# Fitting a nanobody to a recombinase domain

The starting design is a 116-residue nanobody, modelled with all three CDR loops and part of its framework against the target, a resolvase/invertase-type recombinase catalytic domain-containing protein from Kitasatospora indigofera. Every structure and outcome here comes from computation, not experiment.

Target sequence: MLQEPPHLPVGRVSVALYVVTNDPTLAEALAEHCRRYAEAREWDVAVCAEDQLPEQPLDQRTGWNSVTAALSGGSASGIVTWTRSMVAATGDSWDQLAALVADRGAFLAAAALDTPDGRTHLAQ

Starting nanobody: QVQLQESGGGLVQAGGSLRLSCVASGRISDNDLDVWFRQAPGKERKFVAAIFKSKTSYAESVKGRFTISRDNAKNTVHLQMNSLKPEDTAVYYCHSIDFDPYEDYWGKGTQVTVSS

Here is the predicted structure of the unmutated complex.
């Protein structure tokens, strides 16, 4: 008789939070929104990073480098930012970034516009 | 539950002003994060301005022309829009995030059209 299989361990998704603003009090509020977005999906938060200049190229941003390091190191498998404009100037550059993140086996989400299943969150 | 309703949109000539209001059906406070977004036809929704504990942040394209404010006694968030340009034409949405308990709300939007 086959024995029942053991319960497989269920790993929680772990994410890096990332926000961009030049005001530390606002940064705290935006990061909290991203944290609650993740918590609603039962995602753990591995790192929370921020930058101050949305016009600065991503590869020059210290906070963004912390986020990409968390992906490369395996401590996070997703990035939650607040709005798309924090990491992408256009819809095309957002799509390009999401594809790069997906190539690493991770995902990119914008908490202010996304639902838990990736649909836009609009109040009616 | 809280509902948000924008008002104050309309048609205005370039260089003109409009004042948008977002009225909440429930109490709002300085501990809420309140945000204005806008969406131009065929474009994605974009950040305009945010306010939290009297601290404000603005998209670069509106700095110096737009001012966000909150009137807690009236449960209202405002966006004062001055020196309007045709590129400001969009549907403007208010968004409110309550952190205790966590809930977020969107308004239905109000149209702003700036003619040249």
């Amino acid at each position: 008789m086959l024995q029942e299989p053991p319960h497989l361990p269920v790993g929680r998704v772990s994410v890096a939070l990332y926000v961009v603003t030049n005001d530390p009090t606002l940064a705290e509020a935006l990061a909290e929104h991203c944290r609650r977005y993740a918590e609603a999906r039962e995602w753990d938060v591995a790192v929370c990073a921020e930058d101050q200049l949305p016009e600065q190229p991503l590869d020059q941003r210290t906070g963004w480098n912390s986020v990409t390091a968390a992906l490369s190191g395996g401590s996070a498998s997703g990035i939650v930012t607040w709005t798309r404009s924090m990491v992408a100037a256009t819809g095309d550059s957002w799509d390009q970034l999401a594809a790069l993140v997906a190539d690493r086996g991770a995902f990119l989400a914008a908490a202010a516009l996304d639902t838990p299943d990736g649909r836009t969150h609009l109040a009616q | 539950q809280v509902q948000l309703q924008e008002s104050g949109g309309g048609l205005v000539q370039a260089g003109g002003s409009l004042r948008l209001s977002c009225v909440a059906s429930g109490r709002i406070s300085d501990n809420d994060l309140d945000v204005w977004f806008r969406q131009a036809p065929g474009k994605e929704r974009k950040f305009v301005a945010a306010i939290f504990k009297s601290k404000t942040s603005y998209a670069e394209s509106v700095k110096g022309r737009f001012t966000i404010s909150r009137d807690n006694a009236k449960n209202t968030v405002h966006l004062q829009m001055n020196s309007l340009k045709p590129e400001d034409t969009a549907v403007y949405y208010c968004h409110s995030i309550d952190f205790d308990p966590y809930e977020d709300y969107w308004g239905k939007g109000t149209q702003v059209t700036v003619s040249s």

Numbering runs sequentially along each chain, without an antibody scheme.

The nanobody's loops line up along a target helix. Leu33 in CDR1 meets target Leu30, CDR2 covers target Thr25, Leu26 and Ala29, and CDR3 reaches target Glu32, His33 and Arg36. Nearby, the binder's Val35, Phe37 and Phe47 gather around target Trp82. Each variant is built from the best design so far, called the baseline, and compared with it.

## 1. I97P

What does I97P do to complex formation?

Prediction: The complex is less favoured. Binder Ile97 rests against target His33, whereas the variant has no reliable pose. Proline restricts the backbone and lacks an amide hydrogen, so it may distort the base of CDR3.

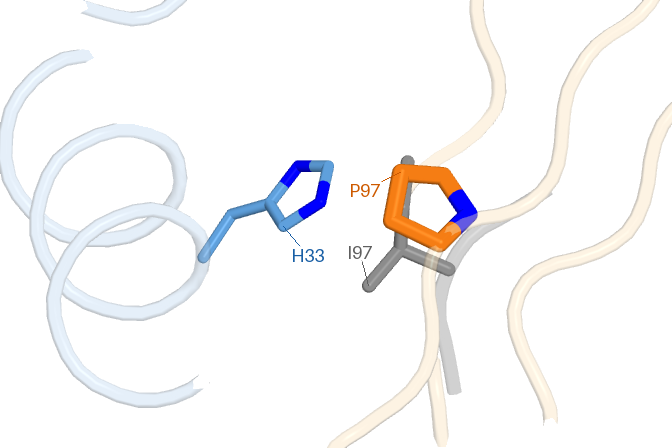
I97P laid onto the baseline pose near target His33, with the old side chain in gray, the new one in orange and the target in blue. Dashes in these pictures mark polar contacts in a single prediction; only those that persist from model to model count as bonds in the text.

## 2. V35L, T56S and D104G

Does the variant with V35L, T56S and D104G improve on the baseline?

Prediction: No, it is a step backward. In the baseline, binder Val35 sits against target Trp82, Thr56 grazes target Asp23 and Leu26, and Asp104 just reaches target His33. The variant cannot be placed with confidence, and no single replacement can be blamed.

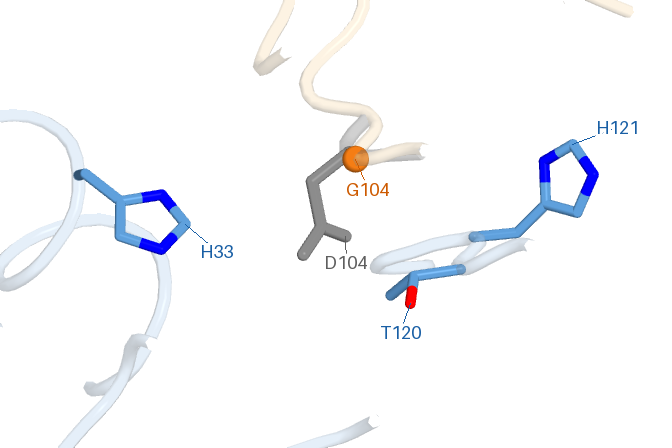
D104G with target His33, Thr120 and His121.

## 3. F52L, T56I and D104E

If F52L, T56I and D104E are made, does modelled binding suffer?

Prediction: Yes, binding is expected to suffer. The binder gives up the Phe52 ring that covers target Thr25 and Ala29, while the other replacements alter marginal contacts. With no dependable new pose, their effects remain tangled.

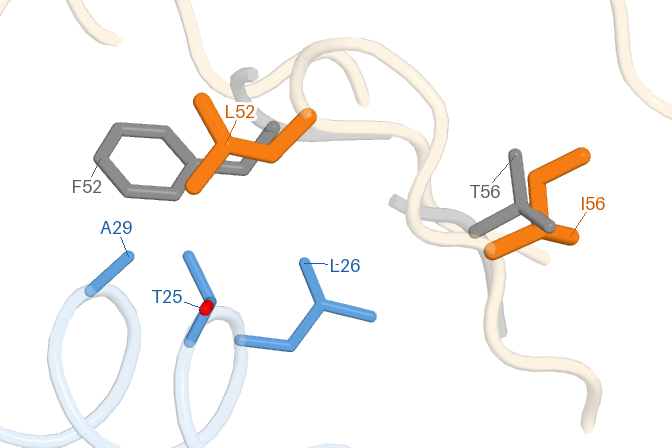
F52L and T56I with target Thr25, Leu26 and Ala29.

## 4. L33I, F52W and Y105E

Do L33I, F52W and Y105E bring a predicted gain in affinity?

Prediction: No, computed affinity falls. Binder Leu33 and Phe52 both lie on the target helix, while Tyr105 has no lasting partner. Different branching and a larger ring could fit the helix poorly, but the new pose is too uncertain to tell.

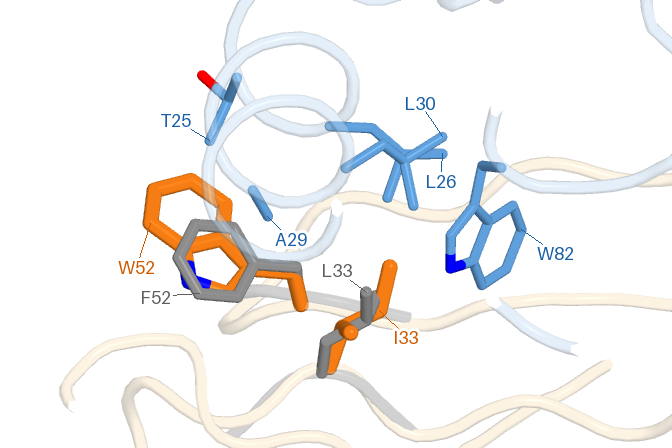
F52W and L33I laid onto the baseline pose, with target Thr25, Leu26, Ala29, Leu30 and Trp82.

## 5. L33R, F52W and D104G

Is the variant with L33R, F52W and D104G expected to bind worse?

Prediction: Yes, worse. Arginine puts a charge where binder Leu33 makes a nonpolar contact with target Leu30. That is a plausible cost, although the other replacements may contribute and no clear pose emerges.

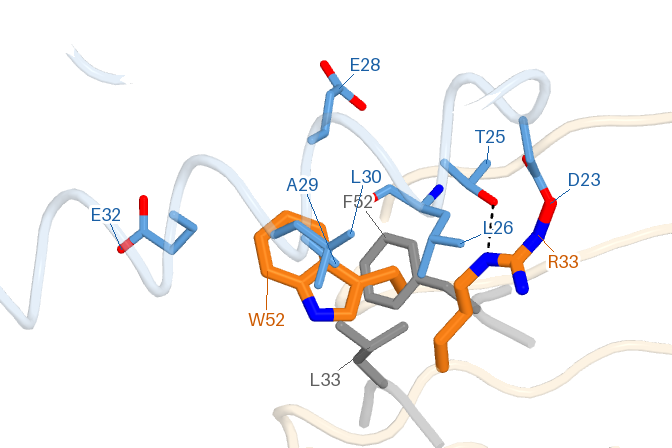
L33R and F52W with target residues including Thr25, Leu26, Ala29 and Leu30.

## 6. T56Y

Is T56Y likely to strengthen modelled binding?

Prediction: No, it probably weakens it. Binder Thr56 only brushes target Asp23 and Leu26, and the variant's placement is uncertain. The contacts do not explain this loss.

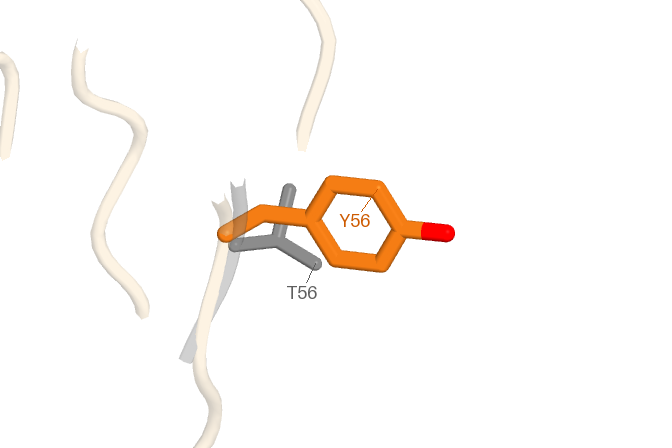
T56Y laid onto the baseline pose, with no target residue close enough to draw.

## 7. Y102V

How does Y102V affect complex formation?

Prediction: It makes the complex less favourable. Binder Tyr102 hydrogen-bonds to target His33 and leans on both His33 and Arg36. Valine is short and has no hydroxyl, so it probably cannot do the same, though there is no trustworthy pose to check.

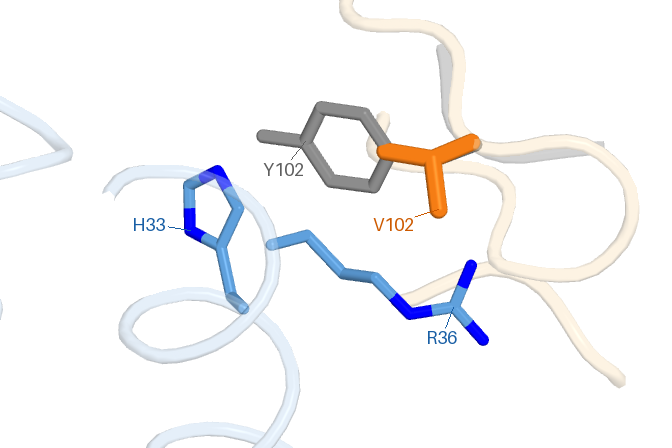
Y102V with target His33 and Arg36.

## 8. F52L

Is F52L alone an improvement on the baseline?

Prediction: No, it is a setback. Leucine keeps the hydrophobic character of binder Phe52, yet the variant has no convincing pose. The flat phenyl ring may cover target Thr25 and Ala29 better than a branched chain can.

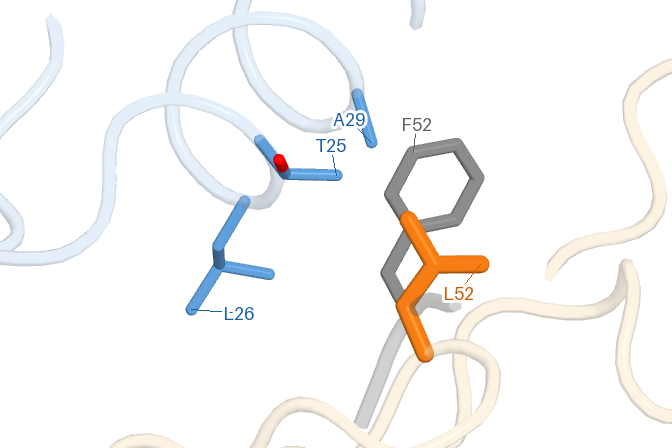
F52L with target Thr25, Leu26 and Ala29.

## 9. F52L, I97V and Y102G

Would predicted binding suffer with F52L, I97V and Y102G?

Prediction: Yes, it would. Each replacement trims a side chain that touches the target helix, at Thr25, Ala29, His33 or Arg36. Lost packing is a reasonable guess, but the new arrangement is unresolved.

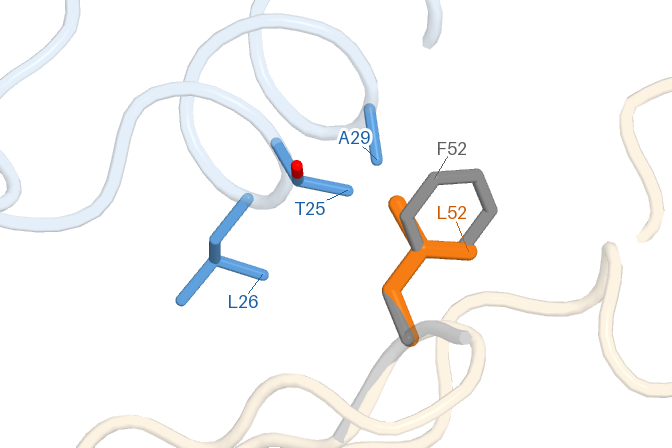
F52L laid onto the baseline pose, with target Thr25, Leu26 and Ala29.

## 10. Y105W

Does Y105W raise computed affinity?

Prediction: No, it is about unchanged. Binder Tyr105 has no consistent target contact, and the uncertain pose of the variant establishes none for tryptophan. The starting design remains the baseline.

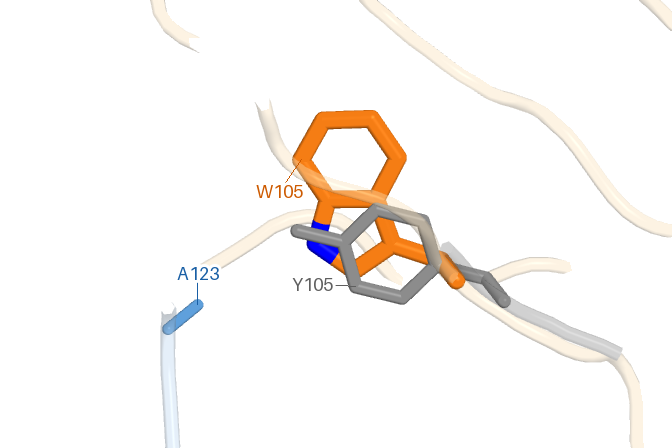
Y105W with target Ala123.

## 11. Y102E

Is the Y102E variant predicted to bind worse?

Prediction: Yes, worse. Glutamate could in principle pair with target Arg36, but no reliable pose supports that. It apparently fails to make up for the packing of binder Tyr102 and its hydrogen bond to target His33.

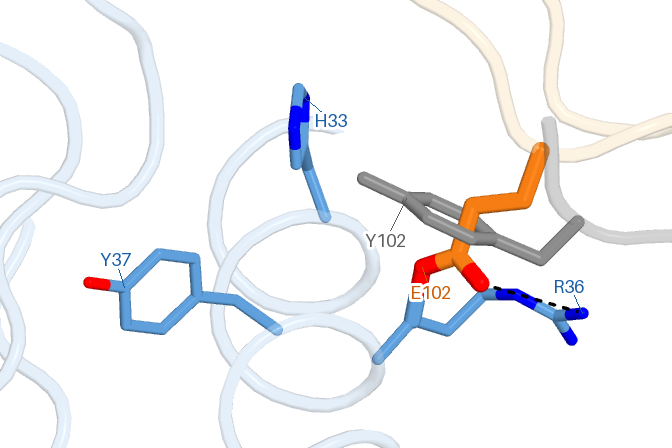
Y102E with target His33, Arg36 and Tyr37.

## 12. D104E

Is D104E likely to strengthen modelled binding?

Prediction: Yes, and by a large margin. Binder Asp104 hardly reaches target His33, whereas Glu104 lies against it and forms a hydrogen bond. The charge is the same, so the gain probably comes from the reach of one extra methylene group.

This variant becomes the baseline. Variant 3 also contains D104E, which shows how accompanying replacements can hide a useful one.

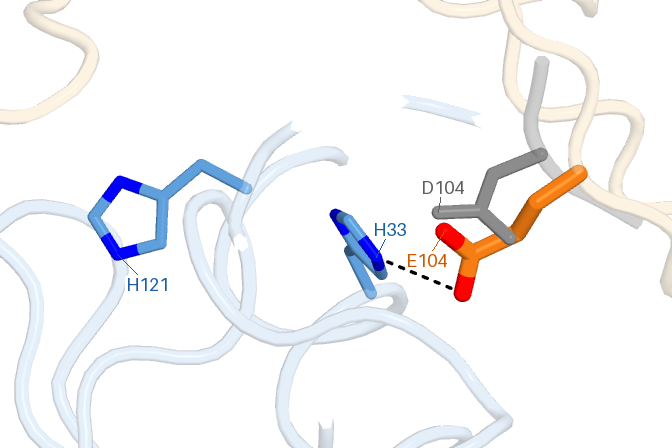
D104E with target His33 and His121.

## 13. Y102D

What does Y102D do to complex formation?

Prediction: It leaves it roughly unaffected. In this baseline, binder Tyr102 rests on target His33 and Arg36 without its earlier hydrogen bond. Aspartate gives up His33 but forms a salt bridge with Arg36, perhaps an even trade.

Elsewhere, binder Ser57 gains contact with target Leu26, and binder Phe37 loses target Ala112. The replacement is not kept.

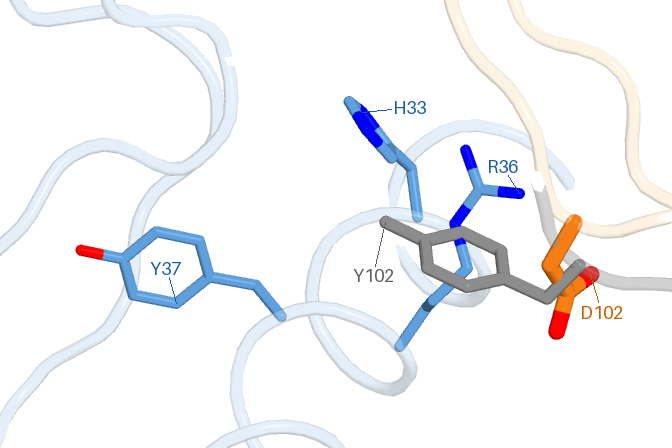
Y102D with target His33, Arg36 and Tyr37.

## 14. S54T, K55M and Y102N

Do S54T, K55M and Y102N improve on the baseline?

Prediction: No, they are a large step backward. Binder Ser54 has no steady partner, but Lys55 lies against target Asp23 and Thr25, and Tyr102 against target His33 and Arg36. Disturbing both patches at once may be costly, though the variant has no dependable pose to show why.

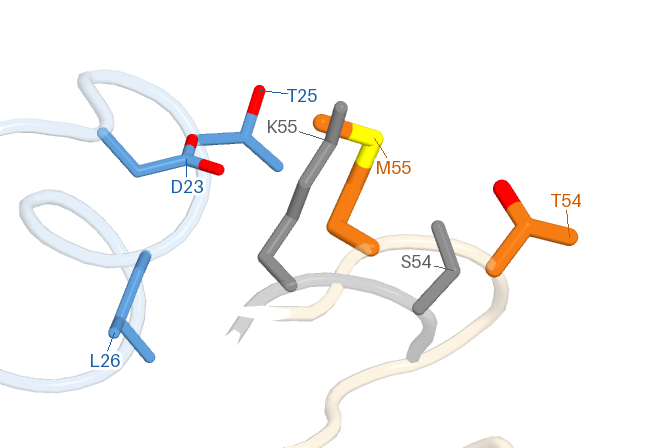
K55M and S54T with target Asp23, Thr25 and Leu26.

## 15. K55H, S57Y and Y105W

If K55H, S57Y and Y105W are made, does modelled binding suffer?

Prediction: No, binding is expected to improve. Binder His55 keeps lysine's contacts with target Asp23 and Thr25 and adds a hydrogen bond to Asp23. Where binder Ser57 only skims target Leu26, tyrosine spreads across the target's hydrophobic Leu26, Trp82 and Met86. Binder Trp105 finds a partner that Tyr105 lacks, target His121.

The pose shifts, and binder Phe99 loses contact with target Ala29. Any of the replacements could contribute, although Y105W alone is neutral in the starting design. All three enter the baseline.

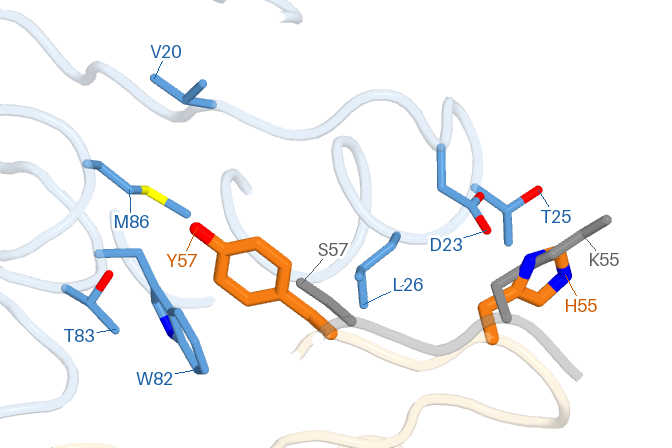
S57Y and K55H with target residues including Asp23, Thr25, Leu26, Trp82 and Met86.

## 16. T56A, Y57E and Y102L

Do T56A, Y57E and Y102L bring a predicted gain in affinity?

Prediction: No, computed affinity drops. Binder Glu57 keeps target Leu26 and hydrogen-bonds to target Thr21, but loses tyrosine's contacts with target Trp82 and Met86. Binder Leu102 retains target Arg36 without His33, while Ala56, like threonine, only grazes target Leu26. The new hydrogen bond may not repay the lost aromatic packing, and the baseline stands.

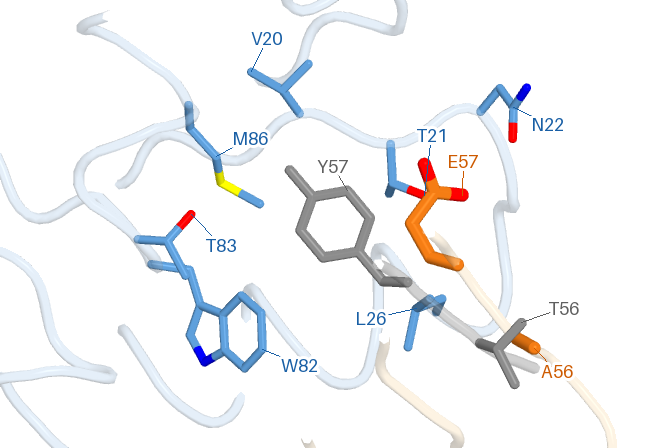
Y57E and T56A with target residues including Thr21, Leu26, Trp82 and Met86.

## 17. F52Y, I97H and F99Y

Is the variant with F52Y, I97H and F99Y expected to bind worse?

Prediction: Yes, far worse. Binder Phe52 covers target Thr25 and Ala29, and Ile97 meets target His33. Binder Phe99 touches target Glu32 and His33, with a backbone hydrogen bond to Arg36. All three replacements add polar groups that may be costly to bury, but no credible pose confirms this.

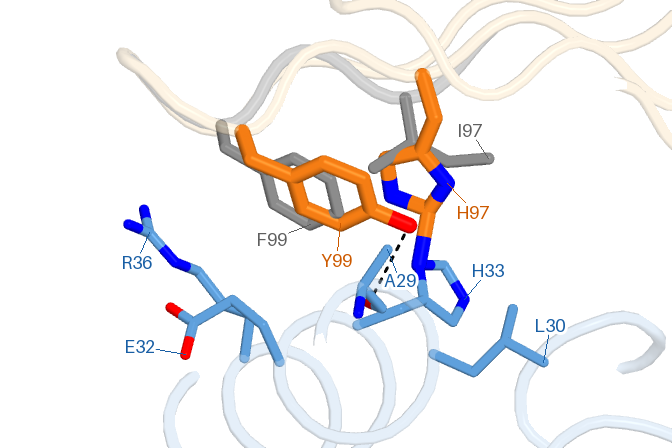
F99Y and I97H with target Ala29, Leu30, Glu32, His33 and Arg36.

## 18. A50P

Is A50P likely to strengthen modelled binding?

Prediction: Yes, it is. In this baseline, binder Ala50 sits against target Trp82. Proline keeps that contact and also reaches target Leu26 and Leu30, suggesting that its ring fills a hydrophobic hollow. Binder Tyr57 additionally picks up target Asn22, and A50P joins the baseline.

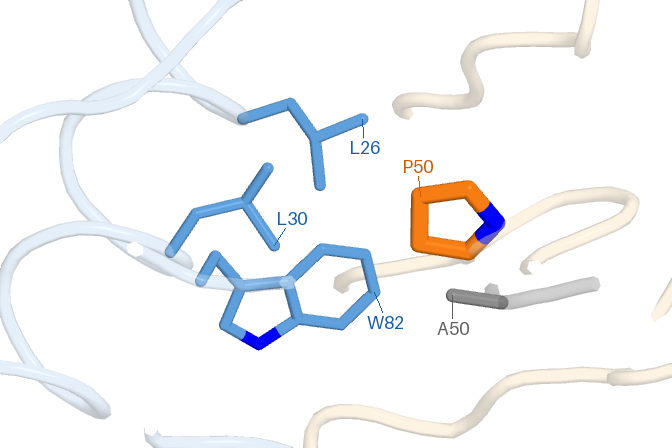
A50P with target Leu26, Leu30 and Trp82.

## 19. D34M, P101V and Y102D

How do D34M, P101V and Y102D affect complex formation?

Prediction: The complex is more favoured. Binder Asp102 exchanges tyrosine's packing against target His33 and Arg36 for salt bridges to target Arg36 and Arg119. Binder Phe99 also gains packing against that Arg36.

Pairing with a second arginine may explain the contrast with variant 13. However, binder positions 34 and 101, which lack stable target contacts before and after, could help indirectly. All three replacements are kept.

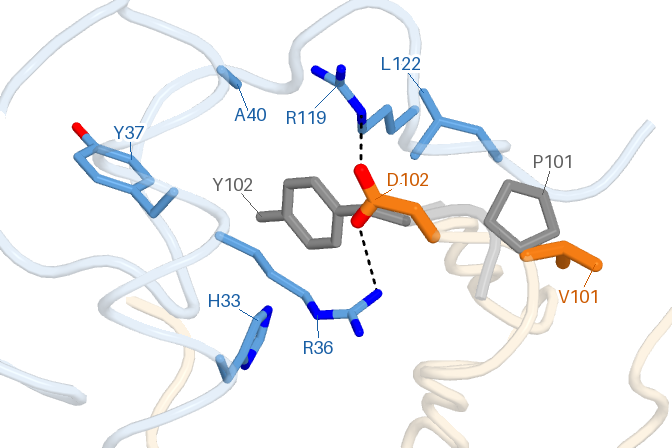
Y102D and P101V with target residues including His33, Arg36 and Arg119.

## The resulting design

Variant 19 is the best overall, carrying D34M, A50P, K55H, S57Y, P101V, Y102D, D104E and Y105W. It is predicted to bind far better than the starting design, and its interface is modelled with confidence.

Final nanobody: QVQLQESGGGLVQAGGSLRLSCVASGRISDNDLMVWFRQAPGKERKFVAPIFKSHTYYAESVKGRFTISRDNAKNTVHLQMNSLKPEDTAVYYCHSIDFDVDEEWWGKGTQVTVSS

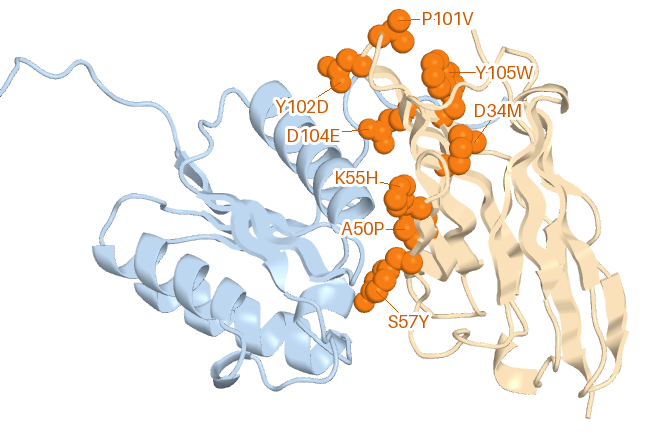
The whole final complex, with the target in pale blue, the binder in pale orange and side chains that differ from the start as orange spheres.

## What this target wants

The predictions favour hydrophobic cover for target Leu26, Leu30 and Trp82, supplied by binder Leu33, Val35, Phe37, Phe47 and Pro50. At the edge of that patch, binder Tyr57 ends up against target residues 20 to 22 and Leu26, and binder His55 hydrogen-bonds to target Asp23. Neither of these two is tested alone.

Along the target helix, the favoured binder keeps nonpolar Phe52, Ile97 and Phe99 and adds well-placed acids. Glu104, reaching target His33, gives the clearest single gain. Binder Asp102 appears most useful when it can meet both target Arg36 and Arg119. Binder residues 103 to 106 also hold the target's C-terminal stretch, through tryptophan packing and backbone hydrogen bonds to target Arg119, His121 and Ala123.

In the binder, the predictions argue against leucine at 52, tyrosine at 56, proline at 97 and, at least in the starting design, valine or glutamate at 102. Combined replacements also suggest, less firmly, avoiding charge at 33 or 57 and extra polarity at 52, 97 and 99.